# Reading an antibody interface with Immunity protein 8

The starting design is an antibody Fv that lies across helices of its target, Immunity protein 8 from Flavobacteriales. All structures here are modelled, and every verdict on binding comes from a predicted score for the interface, not a measurement.

Target: MSVEQTDKIDFISITPNQKVQLTISDHLEWDENGDHILILQKKLNAYLDFIESGQIPKNYSSAREKGIIISISIKFFPNEFALNFLKEAEKIISSAGYEFSWEYHP

Starting design: VH: EVKLVESGGGLVKPGGSLKLSCAASGFTLSSYVISWVRQTADKRLEWVASIFITGQIRYSGSVKGRFTISRDIARNILYLQMSSLRSEDTAMYYCARLRLFSSNSGHWGQGTLVTVSS VL: DVVVTQTPLSLPVSLGDQASISCRSSEVSPFAALFGGFEWYLQKPGQSPKLLIYKISNRAPGVPDRFSGSGSGTDFTLKISRVEAEDLGVYYCFDALLPPFKFGGGTKLEIK

Numbering is sequential along each chain. Binder residues are marked VH or VL, and unmarked residues belong to the target.

VL F35, in CDR-L1, sits in a hydrophobic patch formed by L44, L48, F85, A89 and I92. CDR-H3 borders that patch and hydrogen-bonds to the acidic D49 and E52, while CDR-H2 reaches the loop at G97 and Y98. Each design modifies the incumbent, the best design so far.

## CDR-H2 and the edges of the site

What follows from VH I53N, VH T54N, VH S103A and VL L97Q? VH I53 contacts I51, E52 and R64, and VH T54 meets G67, I68 and Y98. VH S103 grazes D49, and VL L97 rests on I92.

Result: Predicted binding is far weaker, and the binder cannot be placed reliably. Turning nonpolar surfaces into amides may be costly, since burying an amide pays only when it finds hydrogen-bond partners.

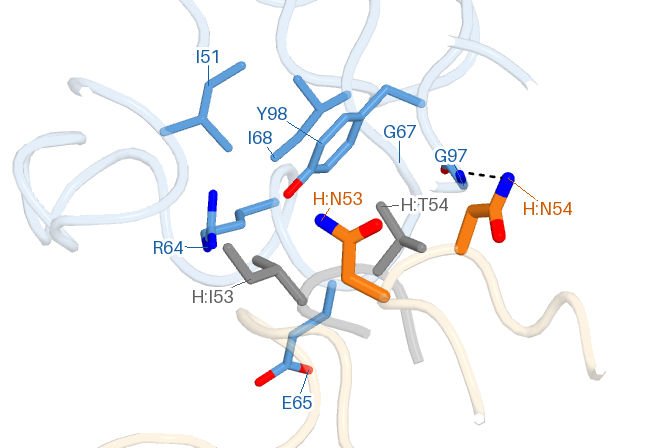
VH I53N and VH T54N near I51, R64, I68 and Y98, with old side chains gray, new ones orange and target residues blue. Dashes in these pictures mark polar contacts in a single prediction; the description keeps to bonds found in a majority of the models.

How do VH F52T and VH S102K fare? The phenylalanine leans on A96, while the serine hydrogen-bonds to D49 and touches E52.

Result: This design is inferior by the score. The threonine contacts A96 and G97, but the lysine only brushes D49, so its opposite charge apparently brings little. VL F35 also loses L48.

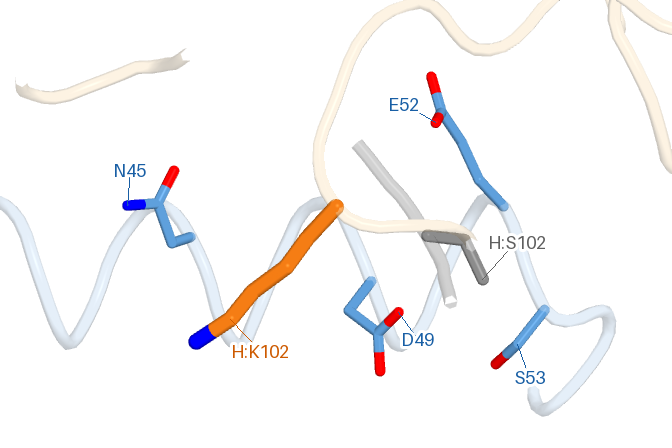
VH S102K beside D49, E52 and S53.

What if that serine becomes hydrophobic, with VH S102L alongside VL F31I? VL F31 lies against N84, F85 and E88.

Result: Predicted binding is weaker. The model gives no dependable placement, so contacts cannot tell us whether the missing hydroxyl or the missing ring matters.

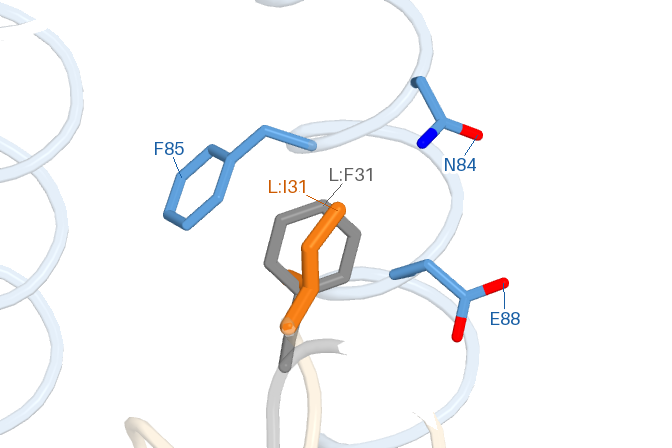
VL F31I with N84, F85 and E88.

What about VH S31N and VL L97I? The serine hydrogen-bonds to R64, and the leucine contacts I92.

Result: The score is about level, and the starting design remains the incumbent. The asparagine keeps the R64 bond and adds G54, while the isoleucine merely skims I92 and S95. A small gain and loss may cancel.

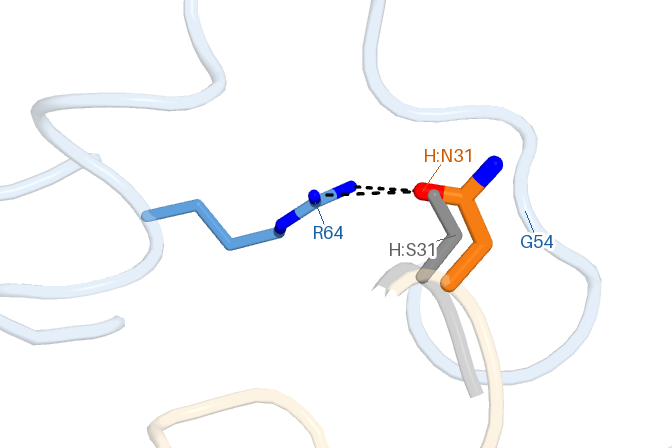
VH S31N near G54 and R64.

## The VL loops and the hydrophobic patch

How does the target receive VL P30E, VL F35W and VL P99V? VL P30 has no lasting partner, VL F35 occupies the hydrophobic patch, and VL P99 grazes S95.

Result: Predicted binding is stronger, and all three substitutions carry forward. The tryptophan keeps the patch, adds Q41 and hydrogen-bonds to E88. The valine has a backbone NH, which proline lacks, and its backbone bonds to S95. The glutamate brushes F81. The larger ring and new bonds plausibly help, though their shares cannot be separated.

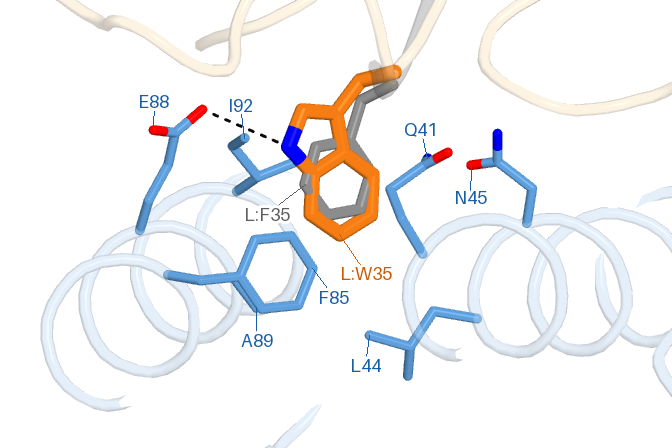
VL F35W among Q41, L44, F85, E88 and I92.

What happens with VH I53N, VH G106A, VL F31L and VL L98V? VH I53 touches I51, E52 and R64, while VH G106 is off the interface. VL F31 now meets F81, F85 and E88, and VL L98 meets K91 and I92.

Result: The design is far inferior by the score. The asparagine hydrogen-bonds to the I51 backbone, VL L31 loses F81, and VL V98 shifts to S95. New polar contacts seem not to repay the lost nonpolar ones.

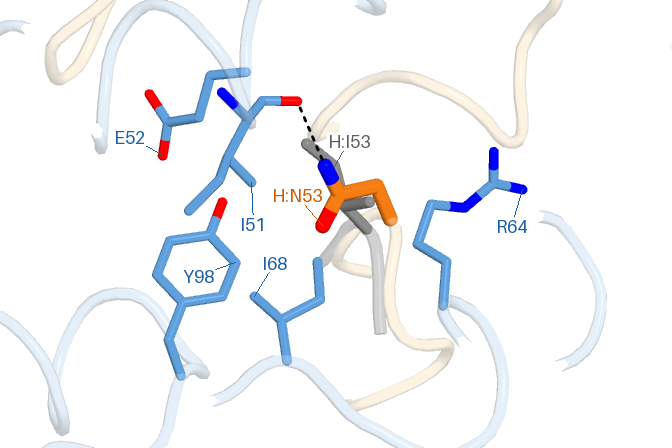
VH I53N beside I51, E52 and R64.

Can isoleucine serve at both of those VL sites, as VL F31I and VL L98I? The residues being replaced reach F81, F85 and E88, and K91 and I92, respectively.

Result: Predicted binding weakens. VL I31 loses F81, VL I98 trades K91 for S95, and VL L34 loses its backbone bond to N45. Both sites remain hydrophobic, which suggests that shape matters too.

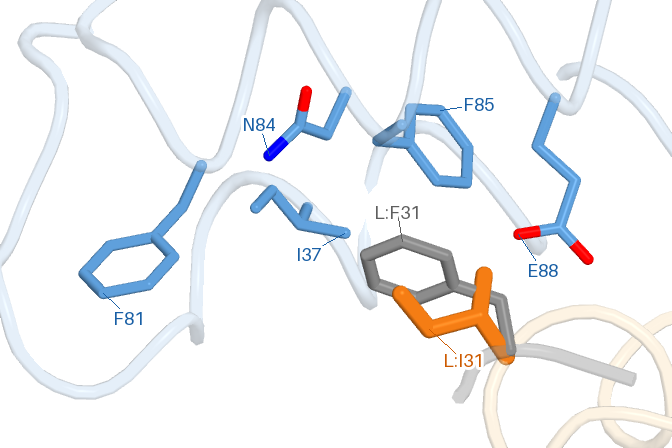
VL F31I near F81, F85 and E88.

## CDR-H3, the acidic edge and their neighbours

What do VH S31N and VH S105P do together? In the incumbent, VH S31 only skims I51, E52, G54 and R64, and VH S105 has no regular target partner.

Result: The pair is superior by the score and joins the incumbent. The asparagine hydrogen-bonds to R64. The proline stays off the target but may stiffen CDR-H3. VH S31N earlier appeared in a level design, with a different companion, so credit remains uncertain.

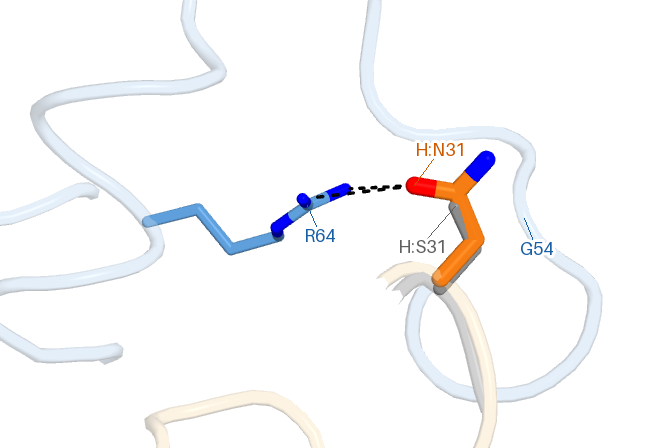
VH S31N with G54 and R64.

Where do VH V33R, VH S102H, VL E27T and VL W35H lead? VH V33 grazes E52, VH S102 rests against it, VL E27 has no settled contact, and VL W35 spans the hydrophobic patch.

Result: Predicted binding is much weaker. VL H35 only brushes N45 and I92, and VH S103 loses its bonds to D49. VH H102 bonds to the E52 backbone, while the arginine and threonine find no partner. Vacating the patch is a likely cost.

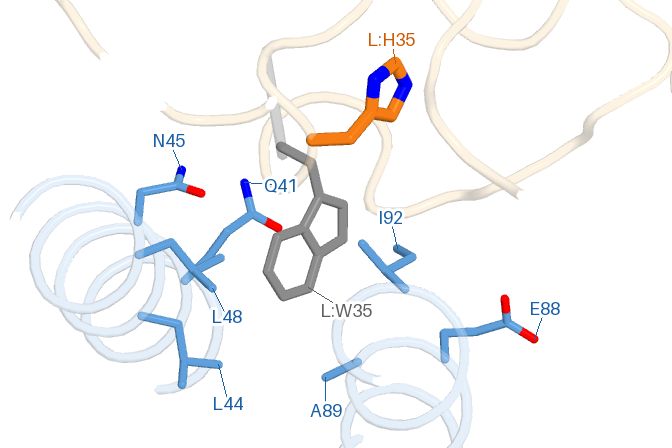
VL W35H facing L44, N45, L48 and I92.

How do VH S103D, VL G36K and VL F101W compare with the incumbent? VH S103 hydrogen-bonds to D49 through both side chain and backbone, and neither VL residue engages the target.

Result: Predicted binding is essentially unchanged, so the incumbent stays. The VL positions remain uninvolved, and the aspartate sits near the like-charged D49. The contacts do not explain why this is tolerated.

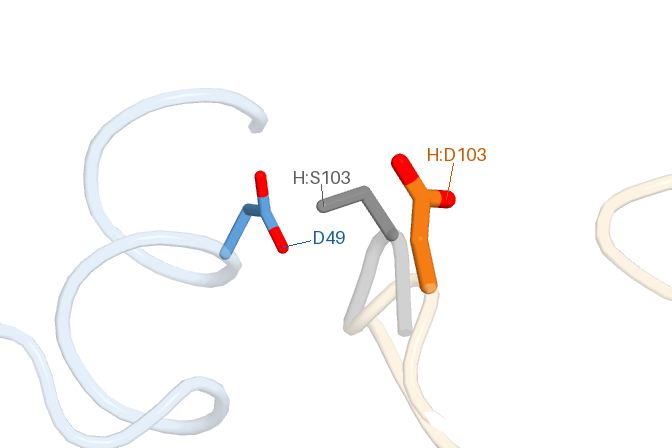
VH S103D next to D49.

What comes of VH Y32I, VH R58L, VL W35L and VL V99M? The tyrosine touches S53, the arginine grazes S94, the tryptophan fills the patch, and the valine's backbone bonds to S95.

Result: By the score, this is far inferior. VL L35 keeps most of the patch but misses L48, and VL M99 touches S95 without the bond. The new VH residues make only glancing contacts, and CDR-H2 loses its bonds to G97. Several losses probably add up.

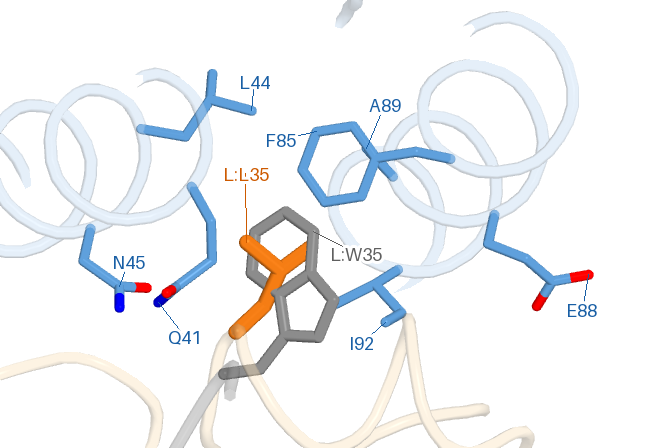
VL W35L among Q41, L44, F85 and I92.

What is the effect of VH S102V, VH S103N and VL L98R? The serines engage E52 and D49 respectively, and the leucine lies on K91 and I92.

Result: Predicted binding is far weaker. The arginine forms a salt bridge with E88 but leaves K91 and I92. The valine moves to D49, the asparagine keeps only the backbone bond, and VL W35 loses L48. The ion pair seemingly cannot offset the disturbed fit.

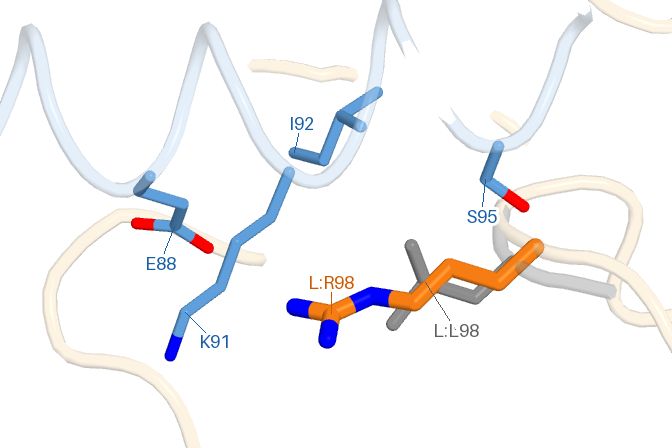
VL L98R with E88, K91, I92 and S95.

What if VH S103D comes with VH L29I, VH Y32F and VH V33I? VH S103 bonds to D49, VH L29 lacks a target partner, VH Y32 meets S53, and VH V33 just reaches E52.

Result: Predicted binding strengthens, and all four enter the incumbent. VH I29 stays off the target, VH F32 keeps S53, and the longer VH I33 settles against E52. The aspartate retains a backbone bond to D49 despite their like charges. VH L100 and VH S102 gain backbone bonds to E52, suggesting a better-seated CDR-H3.

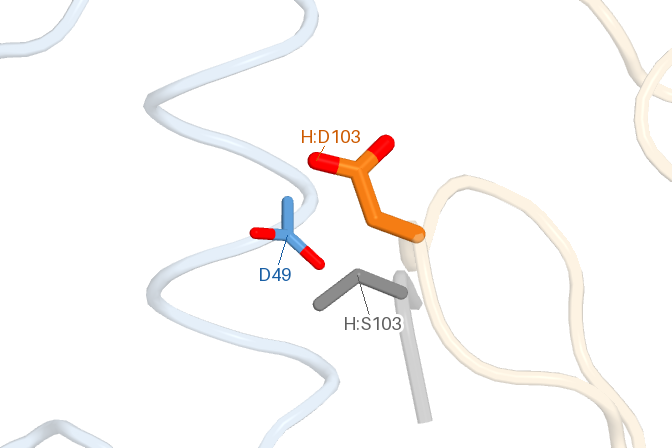
VH S103D beside D49.

## The aromatic contacts and the loop bases

What happens when VL F31V and VL W35M replace the rings at those positions? VL F31 covers F81, F85 and E88, and VL W35 covers Q41 and the patch.

Result: The design is greatly inferior by the score. The valine keeps only F85, and the methionine reaches just L44, N45 and I92. Smaller side chains apparently cannot cover this broad surface.

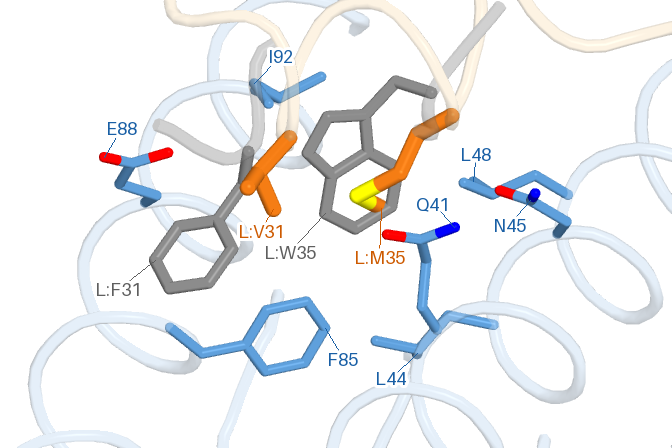
VL W35M and VL F31V near L44, L48, F85 and I92.

How do VH G106T and VL A96L affect the design? Neither original residue makes sustained contact with the target.

Result: Predicted binding is stronger, and both are kept. Neither new residue engages the target either, so contacts do not explain the gain. An indirect effect on CDR-H3 or CDR-L3 shape is possible.

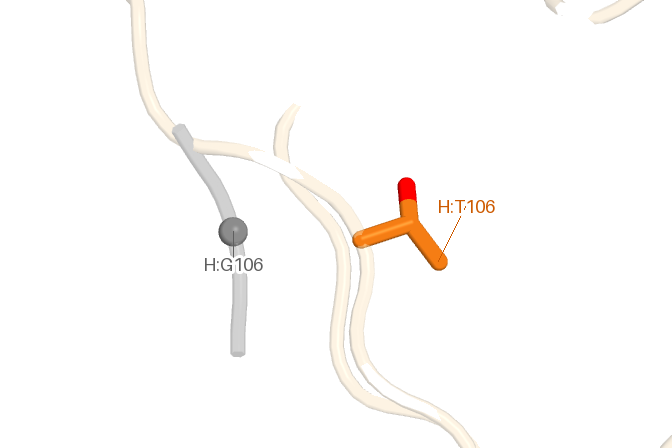
VH G106T, with no target residue near enough to draw.

What of VH F101Y, VL E27D, VL L97F and VL L98A? VH F101 contacts L48, E52, I92 and A96. The VL E27 backbone bonds to K91, both leucines touch I92, and VL L98 also touches K91.

Result: Predicted binding weakens sharply. The tyrosine loses A96, and VL F97 and VL A98 scarcely reach the target, although VL D27 forms a salt bridge with K91. Thinner hydrophobic cover around I92 may be responsible.

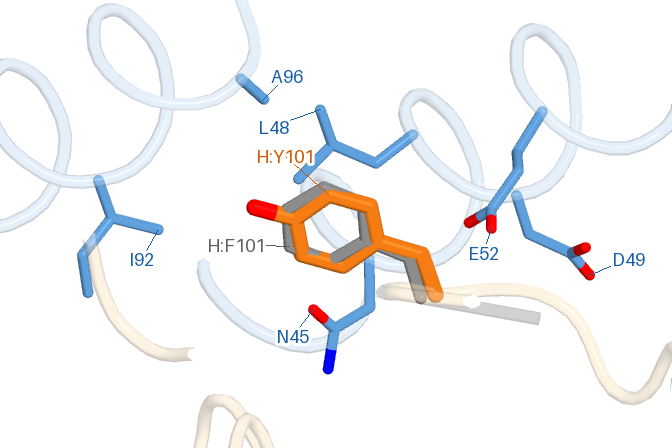
VH F101Y among L48, E52, I92 and A96.

How does the interface respond to VH I53V, VH R99F and VH S102P? All three original residues contact E52, the serine through side-chain and backbone hydrogen bonds.

Result: The score hardly moves, and the incumbent stands. The valine touches I51, E52 and R64, the phenylalanine grazes E52, and the proline lies against D49 and E52. Added surface contact may balance the lost bonds.

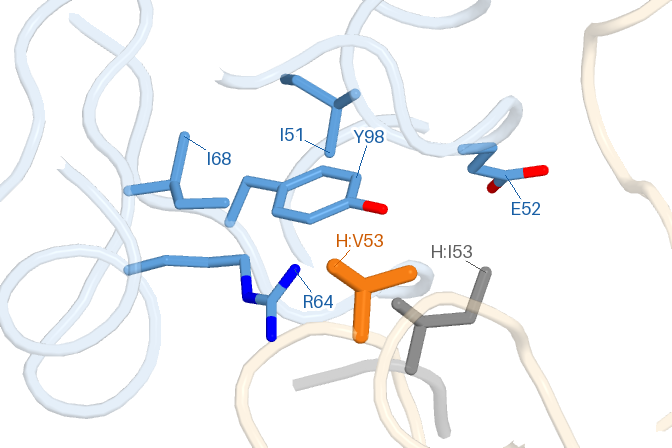
VH I53V near I51, E52 and R64.

What do VH L100M, VH F101S, VL S29G and VL L97F bring? Both VH residues touch A96 and bond to E52 through their backbones, and VH F101 also covers L48 and I92. VL S29 bonds to E88, and VL L97 meets I92.

Result: This design is inferior by the score. The backbone bonds survive and the methionine keeps A96, but VH S101 loses I92 and A96. The glycine gives up a side-chain bond to E88, and VL F97 makes only light contact. Those side-chain losses are the likely cost.

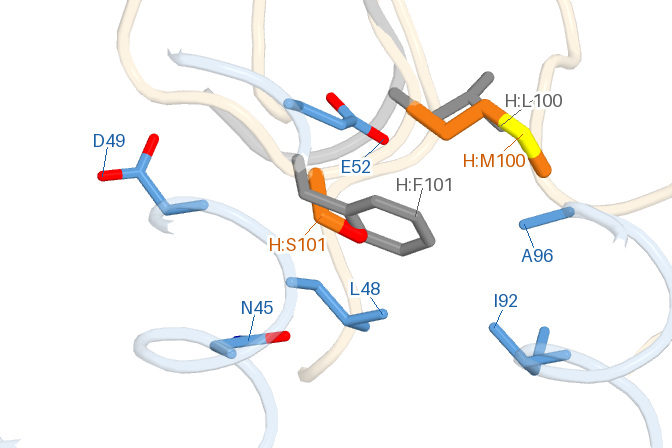
VH F101S and VH L100M with L48, E52, I92 and A96.

## The whole interface

The best design carries VH L29I, S31N, Y32F, V33I, S103D, S105P and G106T, with VL P30E, F35W, A96L and P99V. Its predicted binding is far stronger than the starting design's, and its interface is modelled with confidence.

Best design: VH: EVKLVESGGGLVKPGGSLKLSCAASGFTISNFIISWVRQTADKRLEWVASIFITGQIRYSGSVKGRFTISRDIARNILYLQMSSLRSEDTAMYYCARLRLFSDNPTHWGQGTLVTVSS VL: DVVVTQTPLSLPVSLGDQASISCRSSEVSEFAALWGGFEWYLQKPGQSPKLLIYKISNRAPGVPDRFSGSGSGTDFTLKISRVEAEDLGVYYCFDLLLVPFKFGGGTKLEIK

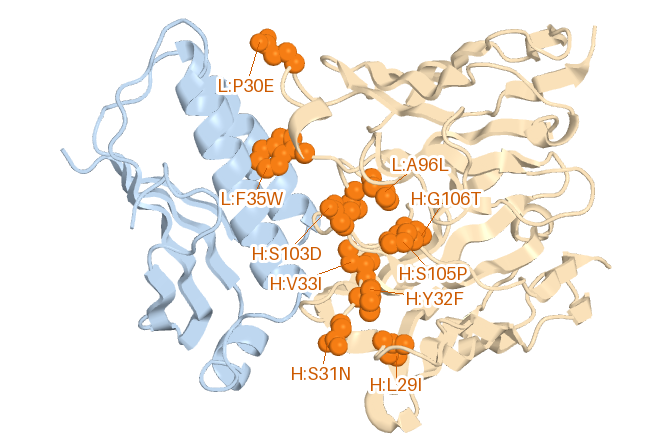
The final complex, with the target pale blue, the binder pale orange and side chains changed from the start as orange spheres.

The predictions favor broad hydrophobic cover of the target's helices: tryptophan at VL 35 in the patch, phenylalanine at VL 31 against F81 and F85, phenylalanine at VH 101 across L48 and I92, and leucines at VL 97 and VL 98 beside I92. Around this core they favor CDR-H3 backbone bonds to E52, VL hydrogen bonds to N45, E88 and S95, a branched nonpolar residue at VH 53, and a compact serine or proline at VH 102.

They disfavor shrinking the core aromatics, placing asparagine at VH 53, or trading contact with I92 for a salt bridge. Because every design combines substitutions, each preference is an inference from patterns across designs.